Q: The target is a MerR family transcriptional regulator from Gammaproteobacteria, and the binder is a nanobody.

Target: MVKSETRIEGVVMDEGFVVTLAELTQLCGSSGRTLQLLVGEGVLRPRAGGAPGEWRFDGVAVQRARRALRLRHDLELNLSGTALALDLLDELEALRERIRALEHQLGTLGGRDRG

Starting design: EVQLVESGGGLVQPGRSLTLSCAASGFTFSKAMMGWYRQAPGKQRELVAAIYITLALYADSVKGRFTISRDNAKNSIYLQMNSLRPEDTALYYCAKAPNDEPVYNFFRGEAYWGQGTQVTVSS

Co-folded model of the target and the binder:
């Protein structure tokens, strides 16, 4: 009768689920000032709005904010260091995806060459 | 063990209301991040509403019509659904975030899930 499940991949974010800066501070347990500084460093990019009270963040931004704050705390980075670390991690993931795509192409070509 | 039992689904006419309930056990209820997802046939599961301590969050499509609440004494969350529309038709799942990085993982769709309760809005 009662069901306990592990994770299921769902739709994490779409245009219809956004949070304000105030809501993000509560989700992250962080100050609005710290989150504003993350925006200023380019770590977070609000979907819309010019002034902080008008900012809206999607679910991807919630995930990124949590990751940034964890890195800052665990590695004792300042905000600039946190931004750099996240930029480098983004670039690593992009390069890994590119490597995986190239390896797929080589495997496809290798199959043809040997076949 | 985490247990989540949904109830309250059914067939209703457009414009009517339903209240979904989720009874929970097996974890410290008052601090958990929980919520409701829904999945219409042929579509991916989408977040409808979430509650974290006292913070309630909603998808834009349901803001002003749906209200999530939590009763810590009964270890239950509720979804009051008003002004129901045919597009609200879906299987509704209660969800509880993992203990590890609950906010991060919940917004990734990582959760403990109930079996779901069907809501059908039809003439």
């Amino acid at each position: 009768m009662v069901k306990s499940e592990t994770r299921i991949e769902g739709v994490v974010m779409d245009e219809g689920f956004v949070v304000t800066l105030a809501e993000l501070t509560q989700l992250c347990g962080s100050s609005g000032r710290t989150l504003q500084l993350l925006v200023g460093e380019g770590v977070l990019r609000p979907r819309a709005g010019g002034a902080p009270g008008e900012w809206r963040f999607d679910g991807v931004a919630v995930q990124r904010a949590r990751r940034a704050l964890r890195l800052r705390h665990d590695l004792e980075l300042n905000l600039s260091g946190t931004a750099l670390a996240l930029d480098l991690l983004d670039e690593l993931e992009a390069l890994r995806e590119r490597i995986r795509a190239l390896e797929h192409q080589l495997g496809t070509l290798g199959g043809r060459d040997r076949g | 063990e985490v247990q989540l039992v949904e109830s309250g689904g059914g067939l209703v006419q457009p414009g009517r209301s339903l209240t979904l309930s989720c009874a929970a056990s097996g974890f410290t209820f008052s601090k958990a991040m929980m919520g409701w997802y829904r999945q219409a046939p042929g579509k991916q599961r989408e977040l409808v509403a979430a509650i974290y301590i006292t913070l309630a969050l909603y998808a834009d499509s349901v803001k002003g019509r749906f209200t999530i609440s939590r009763d810590n004494a009964k270890n239950s969350i509720y979804l009051q659904m008003n002004s129901l529309r045919p597009e609200d038709t879906a299987l509704y799942y209660c969800a509880k975030a993992p203990n590890d990085e609950p906010v991060y993982n919940f917004f990734r769709g990582e959760a403990y899930w109930g079996q779901g309760t069907q809501v059908t809005v039809s003439s």

How does this design sit on the target?

A: All structures and binding effects here are computed, not measured, and may be mistaken. In the binder's CDR2, Y52, L55 and L57 gather around L27 on a target helix. In CDR3, V103 and F107 reach the same leucine, while E101 forms a salt bridge with target R66. The binder's framework L47 rests on F17 in a target loop.

Q: What do L57V and F107M do in the first trial?

A: Binder L57 lies against target F17, V19, E23 and L27. F107 touches target F17, L27 and V62, and its backbone hydrogen-bonds to Q63. The variant ranks far lower, so the start remains the working design. No reliable pose emerges. A shorter side chain and a lost ring probably leave this largely hydrophobic patch poorly covered.

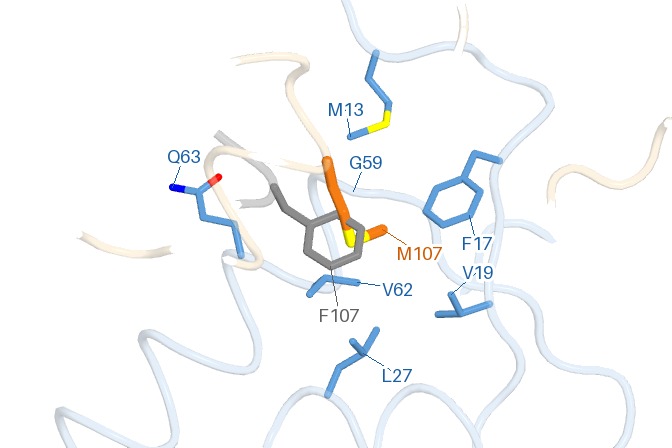
F107M is shown near target F17, L27 and V62, with the old side chain gray, the new one orange and target residues blue. Each close-up shows one of several predicted models, with close polar atoms joined by dashes; the description keeps to bonds found in a majority of the models.

Q: What about L55Y, L57R and E110Q?

A: Binder L55 meets target E23, Q26 and L27, alongside L57, while E110 in CDR3 grazes target R7. There is a large predicted loss, and the binder's placement becomes uncertain. Burying arginine's charge could be costly, though its share isn't isolated.

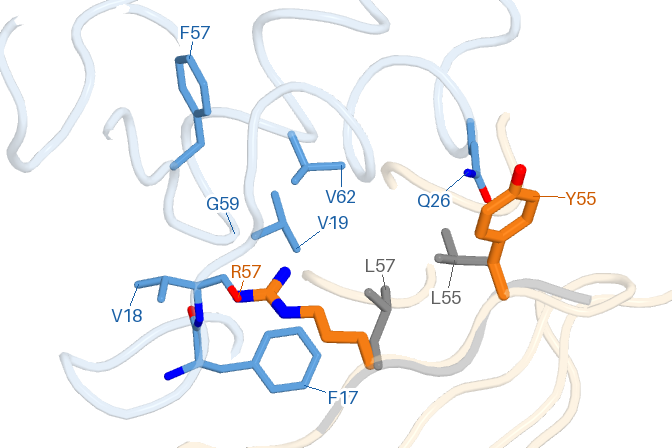
L57R and L55Y are laid onto the earlier pose, near target F17, V19 and Q26.

Q: And V103I, Y104H and Y112N, all in CDR3?

A: V103 contacts target L27 and R66, Y104 contacts target Q63 and R66, and Y112 skims target S4 and E5. This variant comes out behind in the prediction. It has no dependable pose, so a poorer fit against the helices is only a guess.

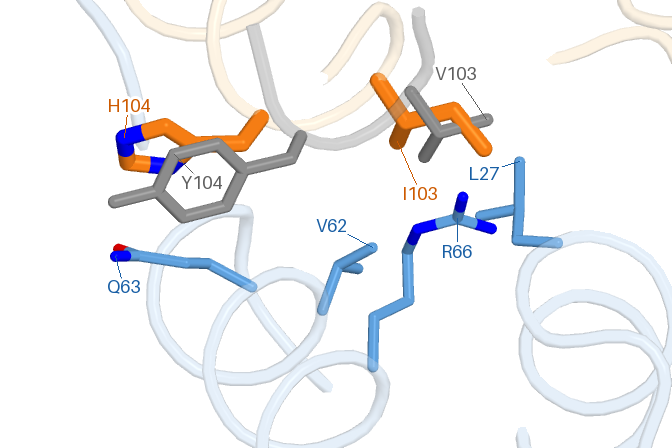
V103I and Y104H appear with target L27, V62, Q63 and R66.

Q: How do D100G and R108S fare?

A: In CDR3, D100 has no lasting partner, and R108 leans on target Q63. Predicted affinity is about the same, and neither change is kept. Serine hardly reaches Q63, while framework Y37 picks up target V11. The long arginine seems dispensable here.

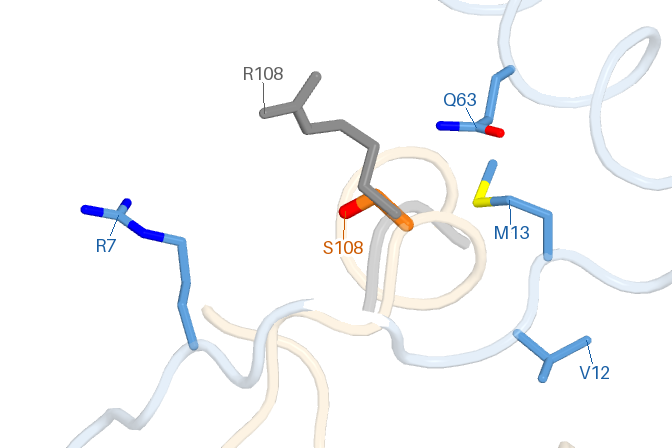
R108S is drawn with target R7, V12, M13 and Q63.

Q: What does G109A do alone?

A: This CDR3 glycine brushes target I8 and V12. With alanine, the modelled interaction gets weaker. The pose is unresolved, but the loop may need glycine's flexibility or lack room for a methyl group.

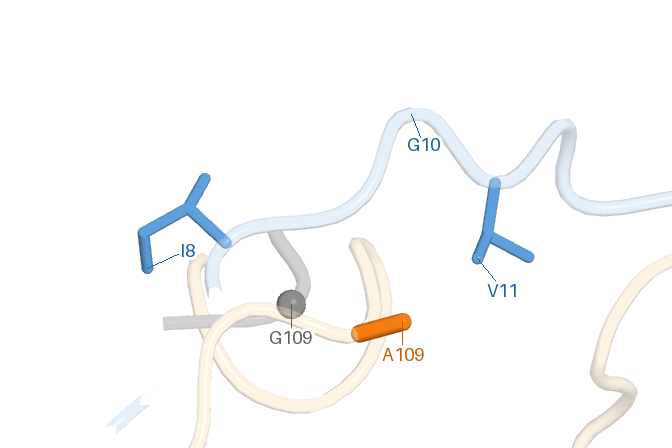
G109A appears near target I8, G10 and V11.

Q: Suppose the changes are E110W and A111K?

A: Both CDR3 residues lightly touch target R7, and A111 also skims target E5 and T6. The pair ranks lower. It can't be placed reliably, and such faint original contacts don't explain the loss.

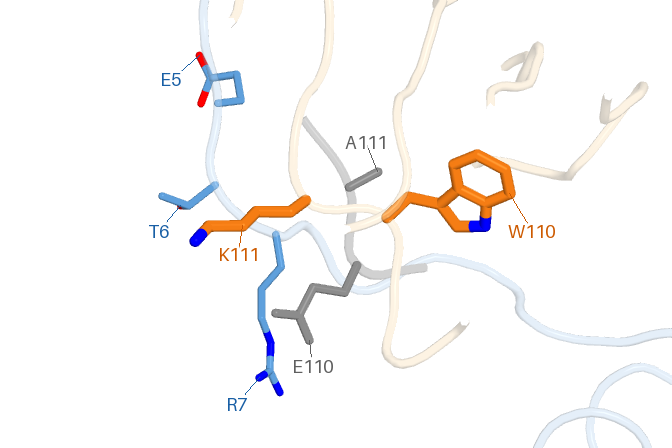
E110W and A111K are laid onto the earlier pose beside target E5, T6 and R7.

Q: What happens with E101R and F107L?

A: E101 pairs with target R66 and lies against R70, while F107 covers target F17, L27 and V62. Predicted affinity is far lower, with no trustworthy pose. The new arginine may repel the target's arginines, and leucine may fill the ring's space poorly.

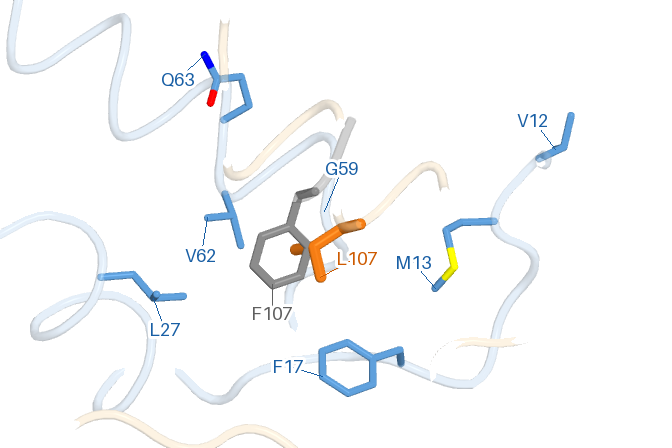
F107L is shown among target M13, F17, L27 and V62.

Q: And E101Q with R108I and E110D?

A: These positions hold the bridge to target R66, a contact with target Q63 and a glancing touch on target R7, respectively. The result is a predicted loss, and the new contacts are uncertain. Neutralizing the bridge is one plausible cause.

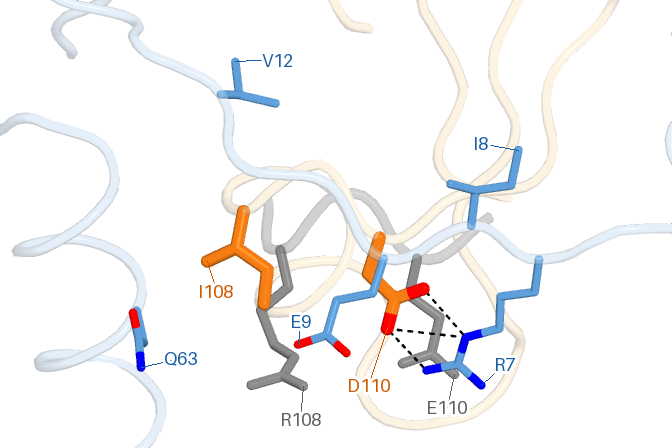
R108I and E110D appear with target R7, I8, E9 and Q63.

Q: What comes of Y58F and G109E?

A: Y58 in CDR2 grazes target G16 and F17, as G109 does target I8 and V12. The variant ranks lower, leaving the start as the working design. No clear pose results. Both variants replacing G109 fall behind, which suggests that glycine suits this spot.

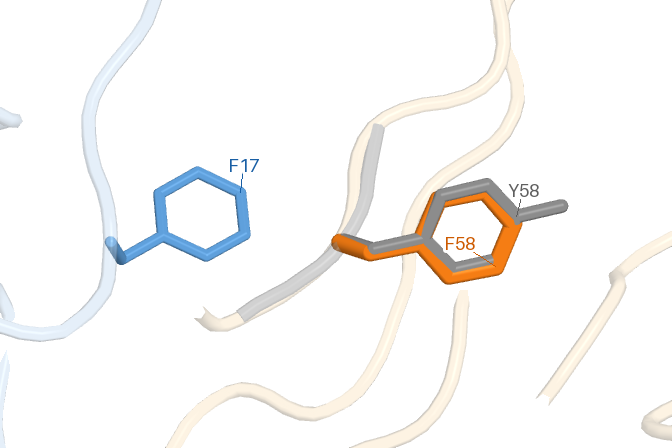
Y58F is laid onto the earlier pose beside target F17.

Q: What about E101D by itself?

A: The glutamate bridges to target R66 and simply rests against R70. Aspartate brings a large predicted gain and enters the working design. It forms salt bridges with both arginines, while framework Y37 and L47 gain target V11 and M13, respectively. The same charge on a shorter side chain may let the binder settle more snugly.

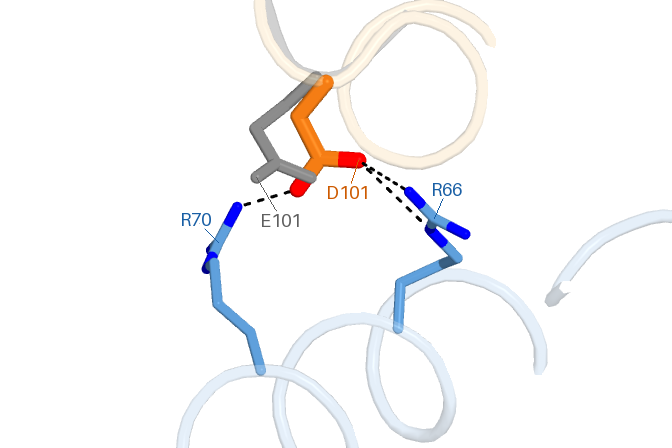
E101D is drawn with target R66 and R70.

Q: How do P98A and R108A do on that background?

A: Here P98 in CDR3 contacts target E5, and R108 touches target Q63 while close to the like-charged target R7. The variant comes out ahead in the prediction, and both changes are carried forward. A98 has no steady partner, and A108 scarcely reaches Q63. M33 in CDR1 gains target L27, while framework Q115 leaves target M1. Relieved repulsion or a freer backbone could be responsible.

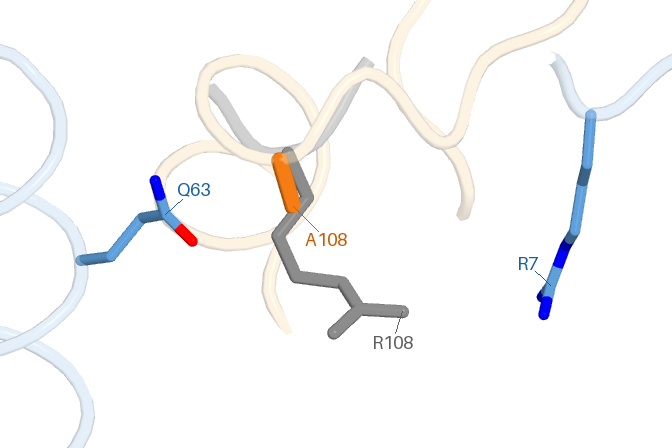
R108A appears with target R7 and Q63.

Q: What follows from N99G, A108R and A111Y?

A: N99 in CDR3 has no regular contact, A108 grazes target Q63, and A111 grazes target T6 and R7. The modelled interaction gets stronger, making this the working design. R108 again lies against Q63, Y111 brushes target R7 and M13, and F106 in CDR3 gains M13. Framework D60 loses its backbone hydrogen bond with target G16. The loop may be reseating, though no single change can claim the credit. Since arginine returns in a gain, its earlier removal may not have been what helped.

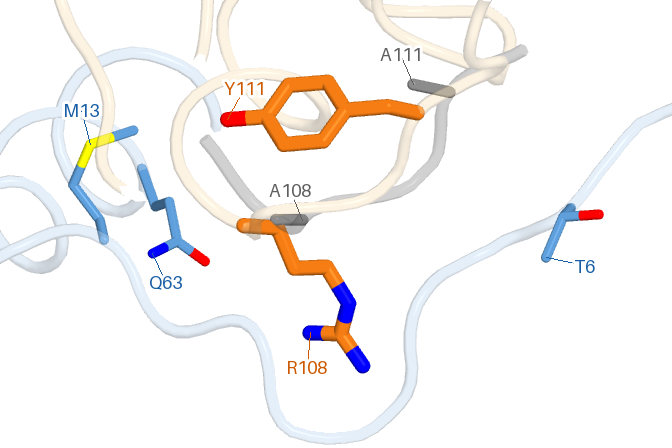
A111Y and A108R are shown with target T6, M13 and Q63.

Q: What is the effect of D101Y?

A: In the working design, D101 forms a salt bridge with target R66. Tyrosine ranks far lower. It only skims target R70, and the bridge is gone. Binder A59 gains target F17, and binder E46 comes near the like-charged target D14. Losing the charge pair is the likeliest cause.

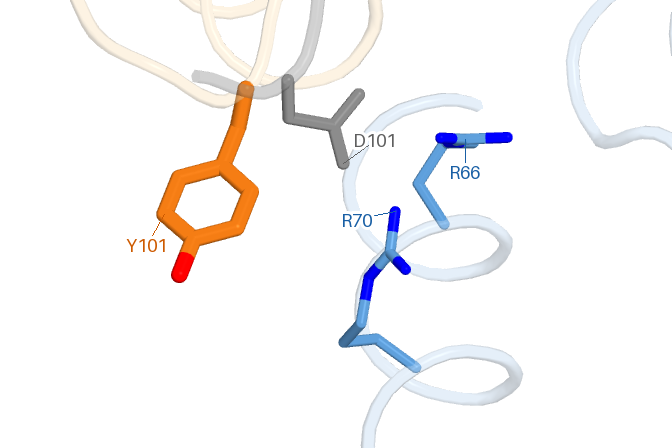
D101Y appears beside target R66 and R70.

Q: And Y104A with F106L?

A: Y104 rests on target Q63, and F106 on target M13. The predicted loss is large. A104 still touches Q63, but L106 has no steady contact, and binder F107 loses its backbone hydrogen bond to Q63. Binder D101 adds packing against target R66, and G109 a backbone hydrogen bond with target G10, apparently without compensating. One or both rings may brace the loop.

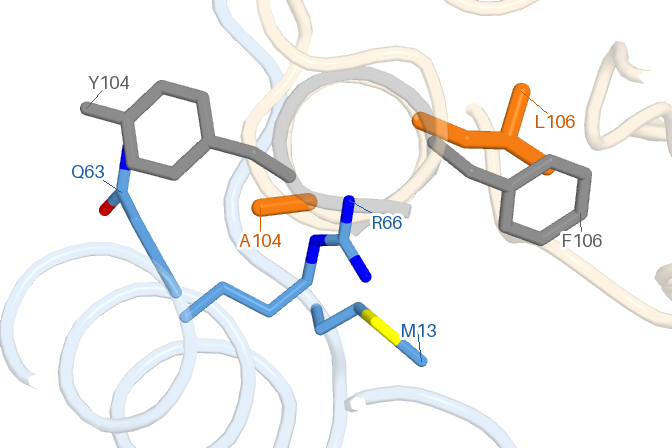
Y104A and F106L are drawn with target M13, Q63 and R66.

Q: How about Y58W, F106L and R108K?

A: Y58 brushes target F17, F106 meets target M13, and R108 meets target Q63. The variant comes out far behind in the prediction and lacks a reliable pose. F106L is a suspect, being shared with the previous trial, but it is never tested alone.

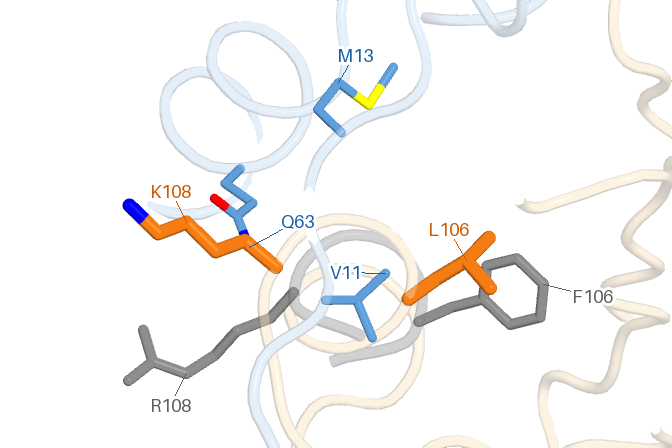
R108K and F106L appear with target V11, M13 and Q63.

Q: What does V103E do?

A: V103 sits against target L27 and R66. The modelled interaction gets much weaker, so the working design stands. No convincing pose remains. Despite the nearby arginine, putting a charge against leucine probably costs more than any pairing repays.

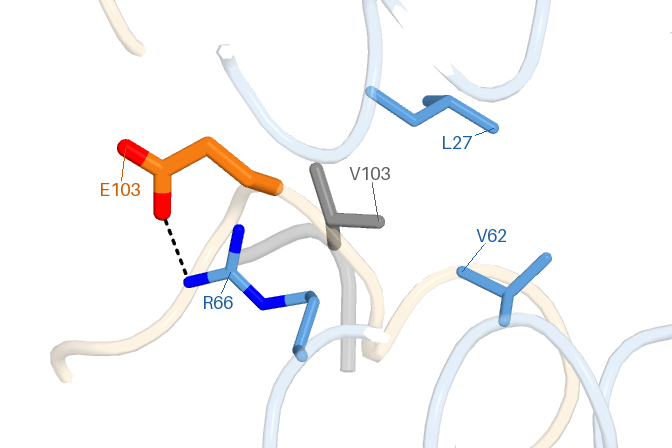
V103E is shown near target L27, V62 and R66.

Q: Which design is best overall?

A: It is the one carrying P98A, N99G, E101D and A111Y, with R108 restored. It ranks far higher than the start, and its interface is predicted with confidence.

Final design: EVQLVESGGGLVQPGRSLTLSCAASGFTFSKAMMGWYRQAPGKQRELVAAIYITLALYADSVKGRFTISRDNAKNSIYLQMNSLRPEDTALYYCAKAAGDDPVYNFFRGEYYWGQGTQVTVSS

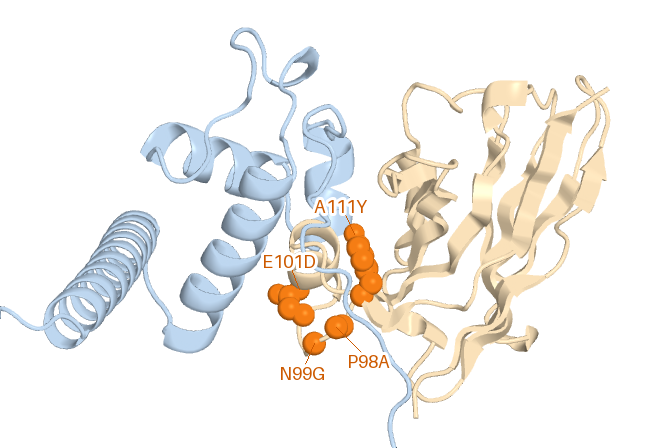
The whole final complex shows the target in pale blue and the binder in pale orange, with side chains that differ from the start as orange spheres.

Q: So what does this target want from a binder?

A: The predictions favor a short acidic side chain at binder position 101, facing target R66 and R70. This has the clearest support, since single changes put aspartate well ahead of both glutamate and tyrosine.

They also favor hydrophobic cover over target M13, F17 and L27: leucines at binder 55 and 57, valine at 103 and phenylalanines at 106 and 107, supported by M33, L47 and Y52. Binder Y104 and the F107 backbone hold target Q63. Most of these preferences are less certain, resting on combined changes or on contacts alone.

Binder position 108 appears tolerant, whereas 109 does best as glycine. The predictions argue against removing the negative charge at 101, placing charges at 57 or 103, and trading the aromatic rings in the middle of CDR3 for smaller side chains.